# Tuning a minibinder against a Ligilactobacillus agilis transcriptional regulator

Target sequence: MDAKKTAKNVRDYFNKQYDKDCMLAGTTLKAVRLNGMPATRSYENHNEVAFINAAEAEQRLEWLRQALDLIEDNFKNDDTDYVKLIELAYVQKLRQVDLAQSWGVTRRKLYDLLLSACIILAGAMKQVSGNRINWIA

Starting minibinder, 89 residues: MSLADELEEVVFKIFSDLIEKAKSEEDRKDLKKEIKRSIRIMALVISSDEEIESIAEARVEIMSRYVPKDLNEEIEKKKKELVELFKKR

Predicted complex (target, then binder):
């Protein structure tokens, strides 16, 4: 495993695909975003693509939800809330300097926590998706 | 009892010498946390023997920040012991 490449794959999903998945899944009204907000209902510009891509988006978001539940279960006794860290860093996209300050940790410590969170999420995604999503590099 | 629980005592024995050589009491506390995290991360993410060595390398790199930098050979030895433990689990 290349831990840095694994973390890059995780960040790439949240930067390049997550918002698209939420929008596409919103056309079925089944999607739940990580932050609890409902996905948008409208996707006007992609009608012929919406049928296939909406189903795939729903599946990826359901696997993500299951992965986050698995993380909470496996790390409930750790003093770091990895699910909250992932939400703040990659969904809310707080700058790392601001996140380190608000969590009371050094930037080096935050980097280590984020690296760990990405590896954990990649492993959890691999497990819940039956190896169909594998961000481990 | 979970795999992580069964392995915890053994893994802490593997790293006991490094724990004693931590740079400070604060670093010793952090090293113990990272060892416990590493057991759980490895138990969660390993699905094949091919993944064990690379995950162990990533975890040991983080642990190394809490001990003096002249311990590289000792750290590499502990990584190999950790890898063998998970291969035989």
């Amino acid at each position: 495993m290349d831990a840095k490449k694994t973390a890059k794959n995780v960040r790439d999903y949240f930067n390049k695909q997550y918002d698209k998945d939420c929008m596409l899944a919103g056309t079925t009204l089944k999607a739940v975003r990580l932050n609890g907000m409902p996905a948008t209902r409208s996707y006007e510009n992609h009608n012929e693509v919406a049928f296939i891509n909406a189903a795939e988006a729903e599946q990826r978001l359901e696997w993500l939800r299951q992965a986050l539940d698995l993380i909470e279960d496996n790390f409930k006794n750790d003093d770091t809330d990895y699910v909250k860290l992932i939400e703040l860093a990659y969904v809310q996209k707080l700058r790392q300097v601001d996140l380190a300050q608000s969590w009371g940790v050094t930037r080096r410590k935050l980097y280590d926590l984020l690296l760990s969170a990405c590896i954990i999420l990649a492993g959890a995604m691999k497990q819940v998706s039956g190896n169909r999503i594998n961000w481990i590099a | 009892m979970s795999l992580a629980d069964e392995l915890e005592e053994v893994v802490f024995k593997i790293f006991s010498d490094l724990i004693e050589k931590a740079k400070s009491e604060e670093d010793r506390k952090d090293l113990k946390k990272e060892i416990k995290r590493s057991i759980r991360i490895m138990a969660l993410v390993i699905s094949s023997d091919e993944e064990i060595e690379s995950i162990a390398e990533a975890r040991v790199e983080i642990m190394s920040r809490y001990v003096p930098k002249d311990l590289n050979e000792e750290i590499e030895k502990k990584k190999k012991e950790l890898v063998e433990l998970f291969k035989k689990r």

The target is a transcriptional regulator from Ligilactobacillus agilis, or possibly one domain of it. Its binding site has a hydrophobic patch (Leu70, Phe75, Ile119, Ile120), an acidic loop (Asp78, Asp79) and several charged helical residues (Arg108, Lys109, Asp112, Lys126). The binder meets it mainly through its second and third helices.

Each effect reported here is computed from a predicted structure, and nothing is measured.

## Leu44Asp/Arg65Glu

Leu44Asp/Arg65Glu is predicted to destabilize the complex severely. In the starting design, Leu44 on helix 2 touches target Leu70, and Arg65 on helix 3 forms a salt bridge with target Asp112. The variant cannot be placed reliably, so its contacts are unknown. An acid facing hydrophobic surface and another facing Asp112 could both be costly.

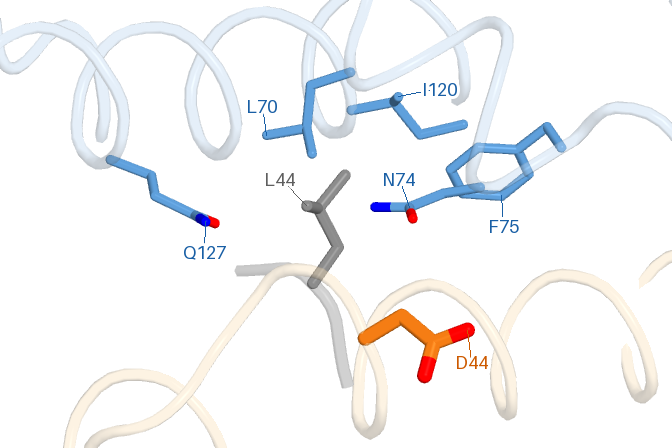
Leu44Asp near target Leu70, Phe75 and Ile120, with the old side chain gray, the new one orange and target residues blue. In every panel, a dashed line is a polar contact in that particular model; the description keeps to bonds found in a majority of the models.

## Arg37Tyr/Arg65Pro

A large destabilization is predicted for Arg37Tyr/Arg65Pro. Arg37, on helix 2, normally pairs with target Asp78 and Asp79 and hydrogen-bonds to Thr80 and Tyr82. No dependable arrangement emerges for this variant. Tyrosine lacks the charge for that network, while proline gives up the Asp112 salt bridge and may distort helix 3.

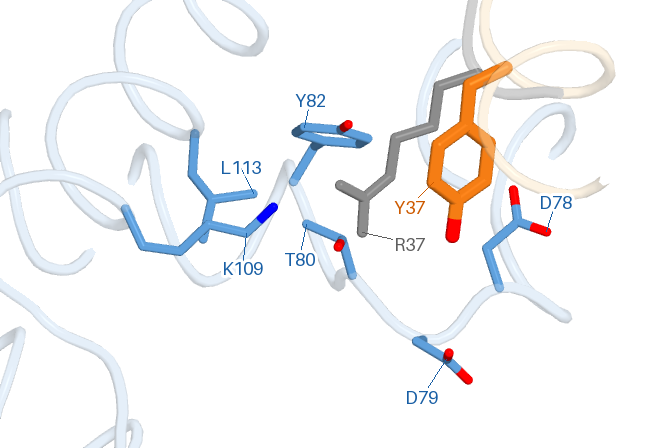
Arg37Tyr beside target Asp78, Asp79, Thr80 and Tyr82.

## Leu44Val

Leu44Val alone is predicted to destabilize the complex strongly. Valine contacts target Asn74 instead of Leu70. Being hydrophobic seems insufficient here: the side chain probably also needs enough length to reach into the patch.

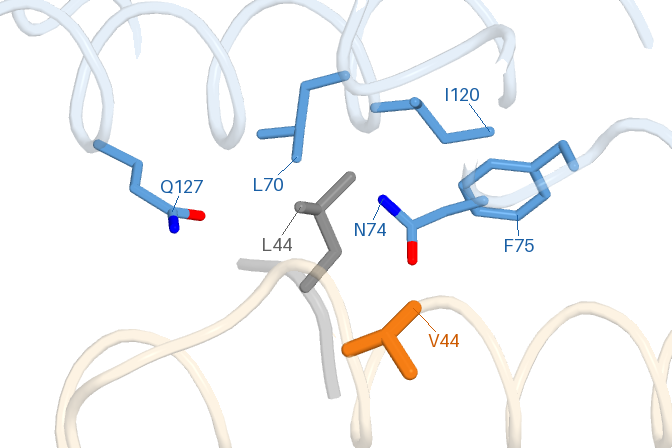
Leu44Val with target Leu70, Asn74 and Phe75.

## Asp30Trp

Asp30Trp leaves predicted stability about the same. Aspartate, on helix 2, only grazes target Lys109, whereas tryptophan lies against Val105, Lys109 and Leu113. Lys109 also trades its salt bridge with binder Glu34 for one with Glu26, and binder Arg37 fits less closely against target Asp78. Gains and losses may cancel, and the starting design remains the running best.

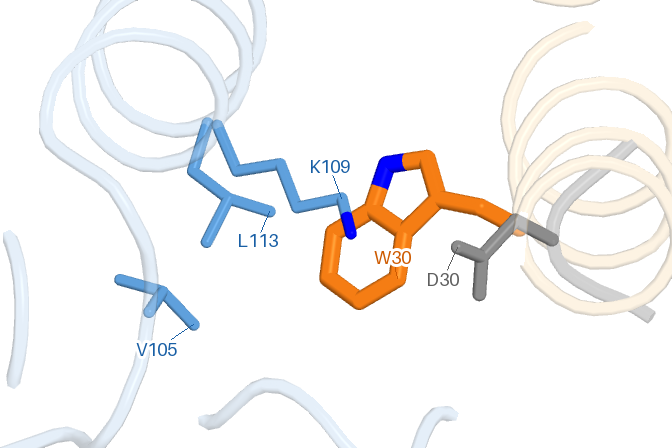
Asp30Trp beside target Val105, Lys109 and Leu113.

## Arg65Glu/Tyr66Arg

Together, Arg65Glu/Tyr66Arg are predicted to destabilize the complex greatly. Glu65 pairs with target Arg108, replacing a like-charge encounter, but abandons Asp112. Next door on helix 3, Tyr66's hydrogen bond to target Lys109 disappears, and the arginine finds no lasting partner. The new salt bridge apparently cannot cover these losses.

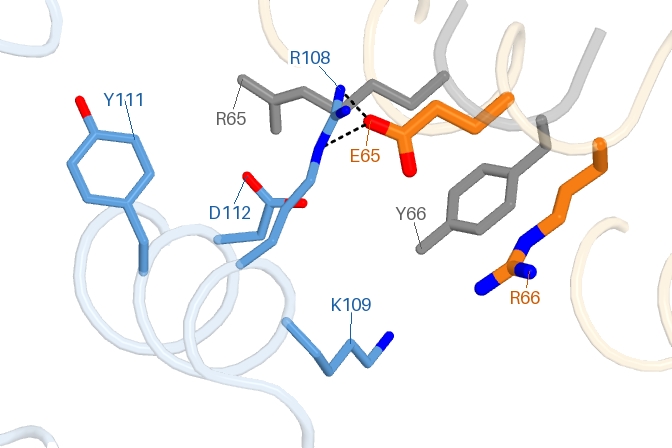
Arg65Glu/Tyr66Arg with target Arg108, Lys109, Tyr111 and Asp112.

## Arg37Lys/Glu51Thr

The prediction for Arg37Lys/Glu51Thr is a much less stable complex. Lysine keeps the bonds to target Asp79 and Thr80, but loses the Asp78 salt bridge and the Tyr82 hydrogen bond. On helix 3, threonine drops Glu51's salt bridge to target Lys126, which also loses its hydrogen bond with binder Ser47. Either mutation could be responsible.

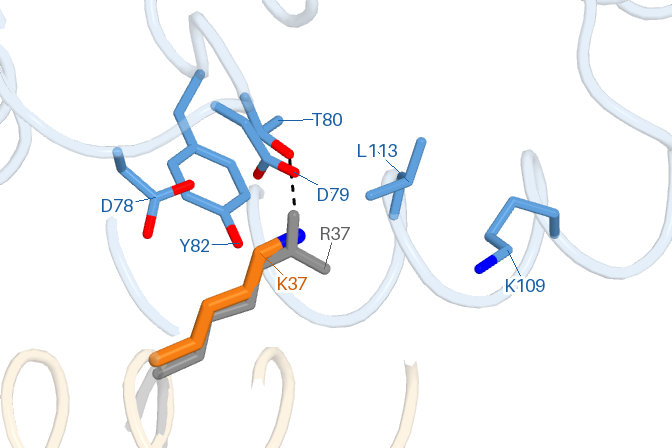
Arg37Lys facing target Asp78, Asp79, Thr80 and Tyr82.

## Ile41Trp/Ala58Leu

Ile41Trp/Ala58Leu is predicted to destabilize the complex. Ile41, on helix 2, rests against target Phe75 and Ile120. Tryptophan keeps Ile120 but exchanges Phe75 for Met1 and Ile119. Position 58, on helix 3, makes only glancing contact either way. Hydrogen bonds to target Tyr82 and Ser116 vanish, suggesting that added bulk disturbs the surrounding fit.

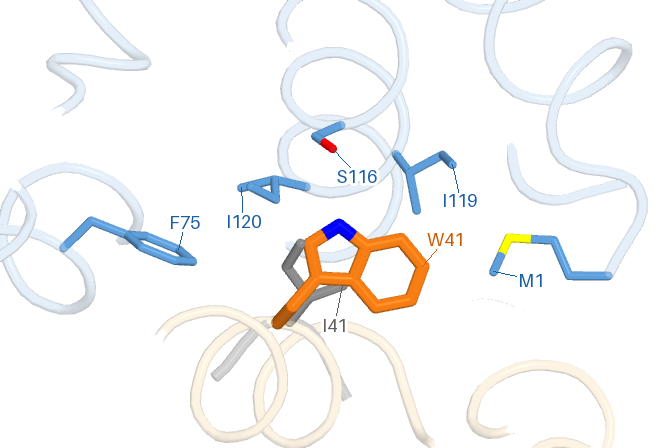
Ile41Trp among target Met1, Phe75, Ile119 and Ile120.

## Asp30Glu

Asp30Glu is predicted to stabilize the complex. Where aspartate only brushes target Lys109, glutamate forms a salt bridge, probably because its extra methylene brings the charge within reach. Binder Lys33 also settles against target Asp79. This variant becomes the running best.

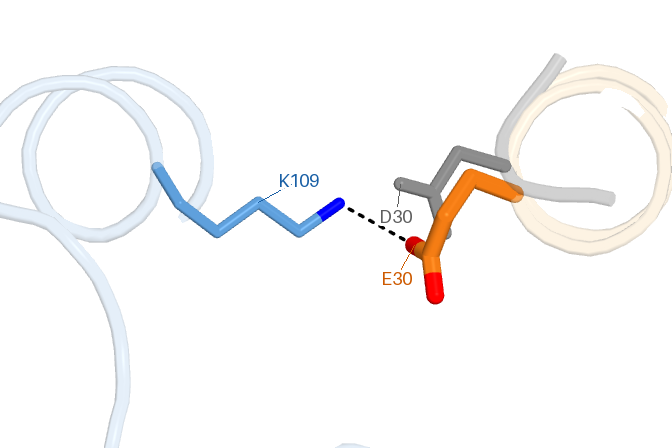
Asp30Glu next to target Lys109.

## Glu30Arg/Arg59Tyr

With Glu30Arg/Arg59Tyr, predicted stability falls sharply. The new Lys109 salt bridge is lost, as is the hydrogen bond from Arg59 on helix 3 to target Ser116, and neither replacement holds a contact. Binder Arg37 also lets go of target Asp79 and Thr80, so the damage may extend beyond the mutated positions.

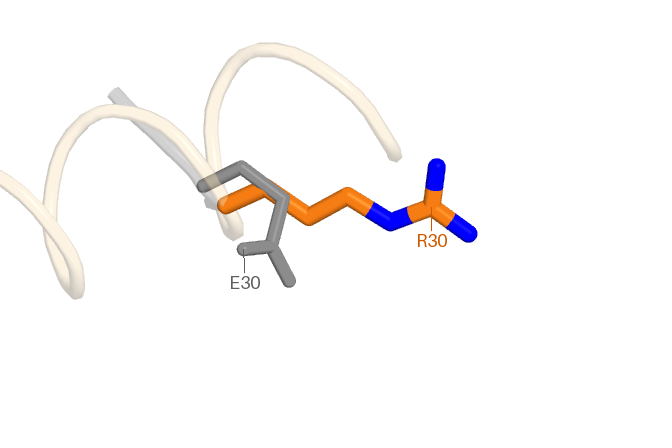
Glu30Arg, with the old binder overlaid on the new pose and no target residue near enough to draw.

## Arg65Phe

Arg65Phe is predicted to destabilize the complex heavily. The ring leans on target Arg108 but cannot form arginine's salt bridge to Asp112, and binder Val45 loses touch with target Ile119. This single mutation suggests that pairing with Asp112 is worth more than relieving repulsion from Arg108.

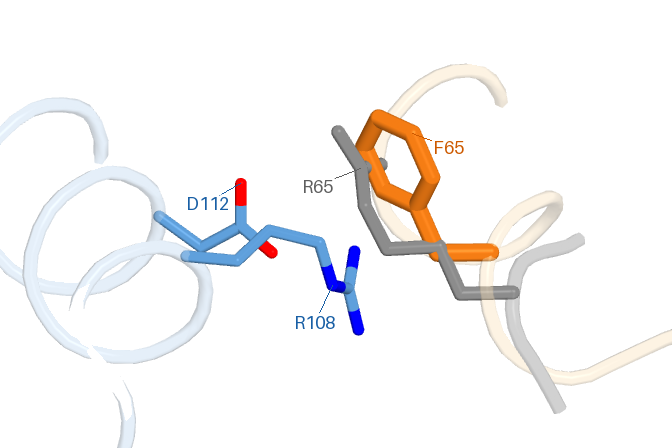
Arg65Phe with target Arg108 and Asp112.

## Arg37Lys/Glu51Asp

Arg37Lys/Glu51Asp brings a large predicted destabilization. Lysine again misses the salt bridge to target Asp78 and the hydrogen bond to Tyr82, while the shorter Asp51 only skims target Lys126 and Ile136. Both mutations preserve charge, so length or shape likely matters at one or both positions.

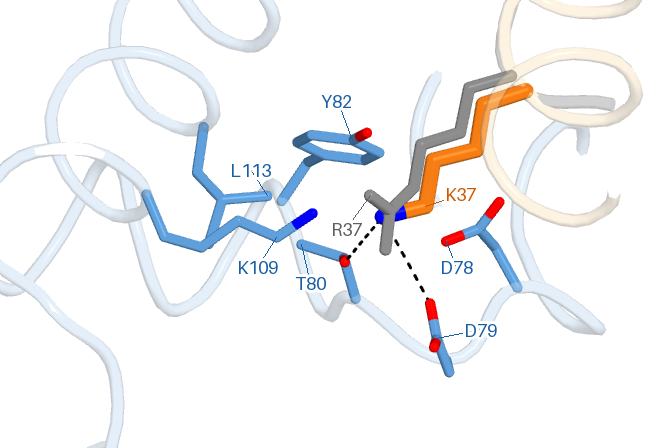
Arg37Lys near target Asp78, Asp79, Tyr82 and Lys109.

## Val45Ser/Glu51Leu

Val45Ser/Glu51Leu is expected to destabilize the complex substantially. On helix 2, serine gives up valine's contact with target Ile119 and scarcely reaches Gly123. Leu51 meets target Ile136 but forfeits the Lys126 salt bridge. Lost hydrophobic contact and lost charge pairing may both contribute.

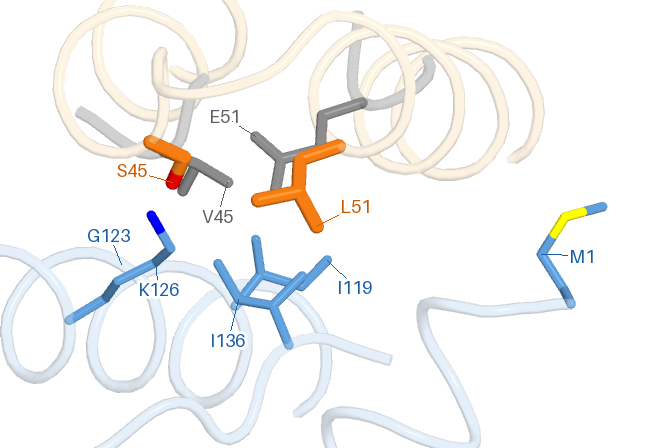
Val45Ser/Glu51Leu with target Ile119, Gly123, Lys126 and Ile136.

## Arg40Glu/Ile41Val

For Arg40Glu/Ile41Val, the predicted destabilization is large. Both helix 2 positions still touch target Phe75, and Val41 retains Ile120. However, Glu40 puts a negative charge near target Asp78. That repulsion is a plausible cause, though the smaller valine may also fill its space less well.

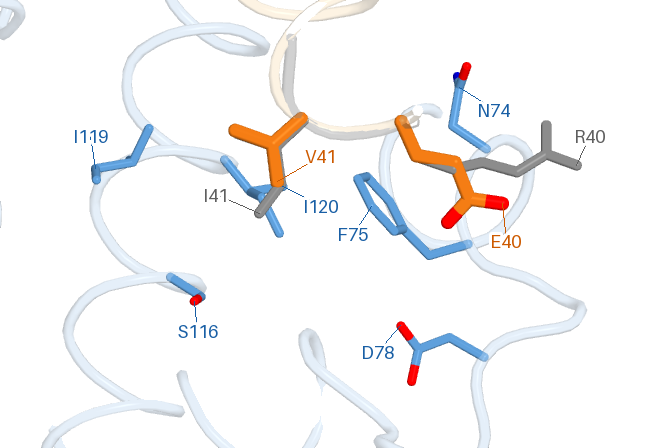
Arg40Glu/Ile41Val beside target Phe75, Asp78 and Ile120.

## Leu44Phe/Ser54Gly

Leu44Phe/Ser54Gly is predicted to stabilize the complex. In the running best, Leu44 contacts target Leu70, Ile120 and Ala124. Phenylalanine keeps these and adds Asn74 and Phe75. On helix 3, glycine loses serine's hydrogen bond to the backbone of target Met1, while binder Glu50 gains one through its own backbone. Binder Lys33 parts from target Asp79.

Fuller coverage of the hydrophobic patch could explain the gain, but neither mutation is tested alone. Both join Asp30Glu in the running best.

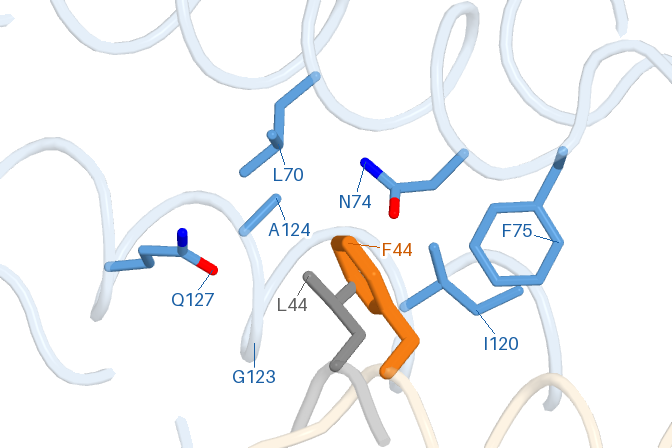
Leu44Phe among target Leu70, Asn74, Phe75, Ile120 and Ala124.

## Ile55Lys/Arg65Lys

Predicted stability is essentially unchanged by Ile55Lys/Arg65Lys. On helix 3, Lys55 keeps isoleucine's contact with target Met1 and adds Ile119. Lys65 reproduces arginine's contacts, including the salt bridge to target Asp112, consistent with positive charge being the main need there. Neither mutation is carried forward.

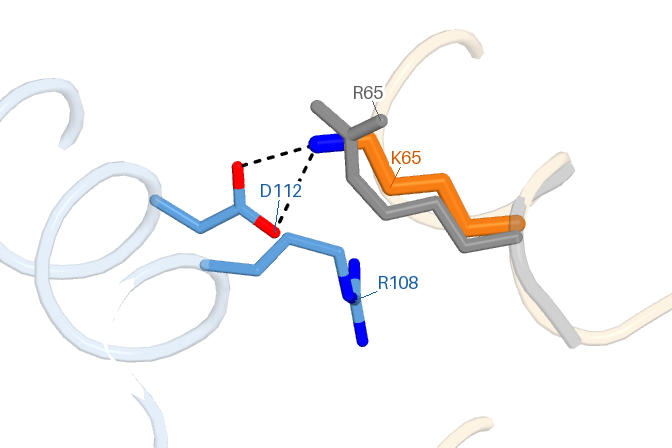
Arg65Lys with target Arg108 and Asp112.

## Glu34Asn/Ala43Ile

Glu34Asn/Ala43Ile, both on helix 2, is predicted to stabilize the complex. Asparagine gives up Glu34's salt bridge to target Lys109, and position 43 has no persistent target contact before or after. Binder Lys33 regains its salt bridge to target Asp79 but also approaches the like-charged Lys109. The contacts do not clearly explain the gain. Both mutations are kept.

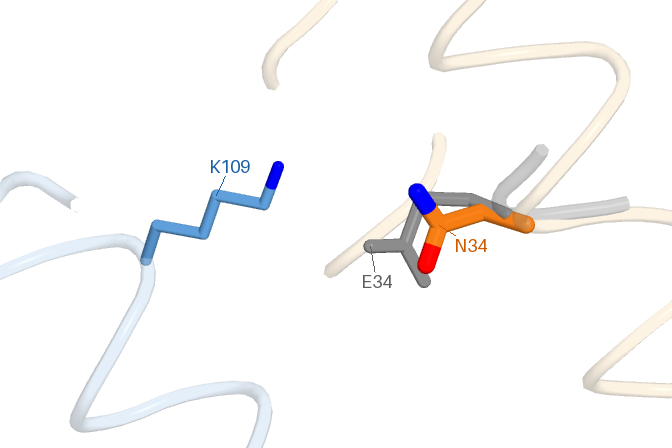
Glu34Asn near target Lys109.

## The resulting design

The overall best carries Asp30Glu/Glu34Asn/Ala43Ile/Leu44Phe/Ser54Gly and is predicted to form a far more stable complex than the starting design, with a confidently modelled interface.

Final sequence: MSLADELEEVVFKIFSDLIEKAKSEEDRKELKKNIKRSIRIMIFVISSDEEIEGIAEARVEIMSRYVPKDLNEEIEKKKKELVELFKKR

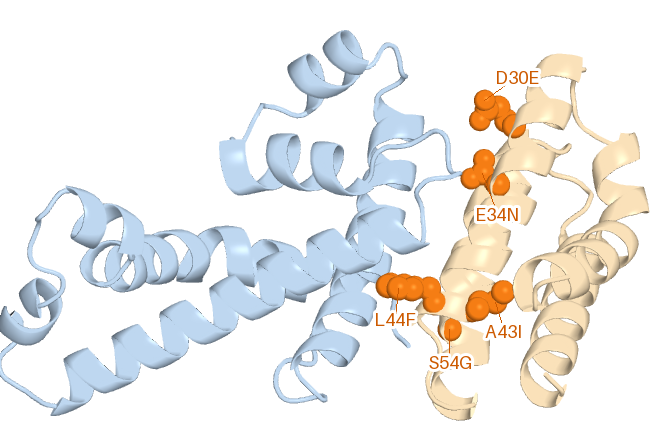
The whole final complex, with the target pale blue, the binder pale orange and side chains that differ from the start as orange spheres.

## What this target wants from a binder

The predictions favor a well-fitted hydrophobic core on binder helix 2: Ile41, Phe44 and Val45 against target Leu70, Phe75, Ile119 and Ile120. Position 44 appears to need a large nonpolar side chain. Isoleucine seems to suit position 41, although its larger and smaller replacements appear only in paired mutations.

Around that core, they favor complementary charges with enough reach. Binder Glu30 pairs with target Lys109, Arg37 with the acidic loop, Glu51 with Lys126, and arginine or perhaps lysine at 65 with Asp112. Binder Arg59 adds a hydrogen bond to target Ser116.

The clearest things to avoid are shortening position 44 and removing the positive charge at 65. Paired mutations also argue against replacing Arg37 or Glu51, making 45 polar, or placing an acid at 40 or 44. Extra contacts alone, as with binder Trp30, do not ensure a gain in predicted stability.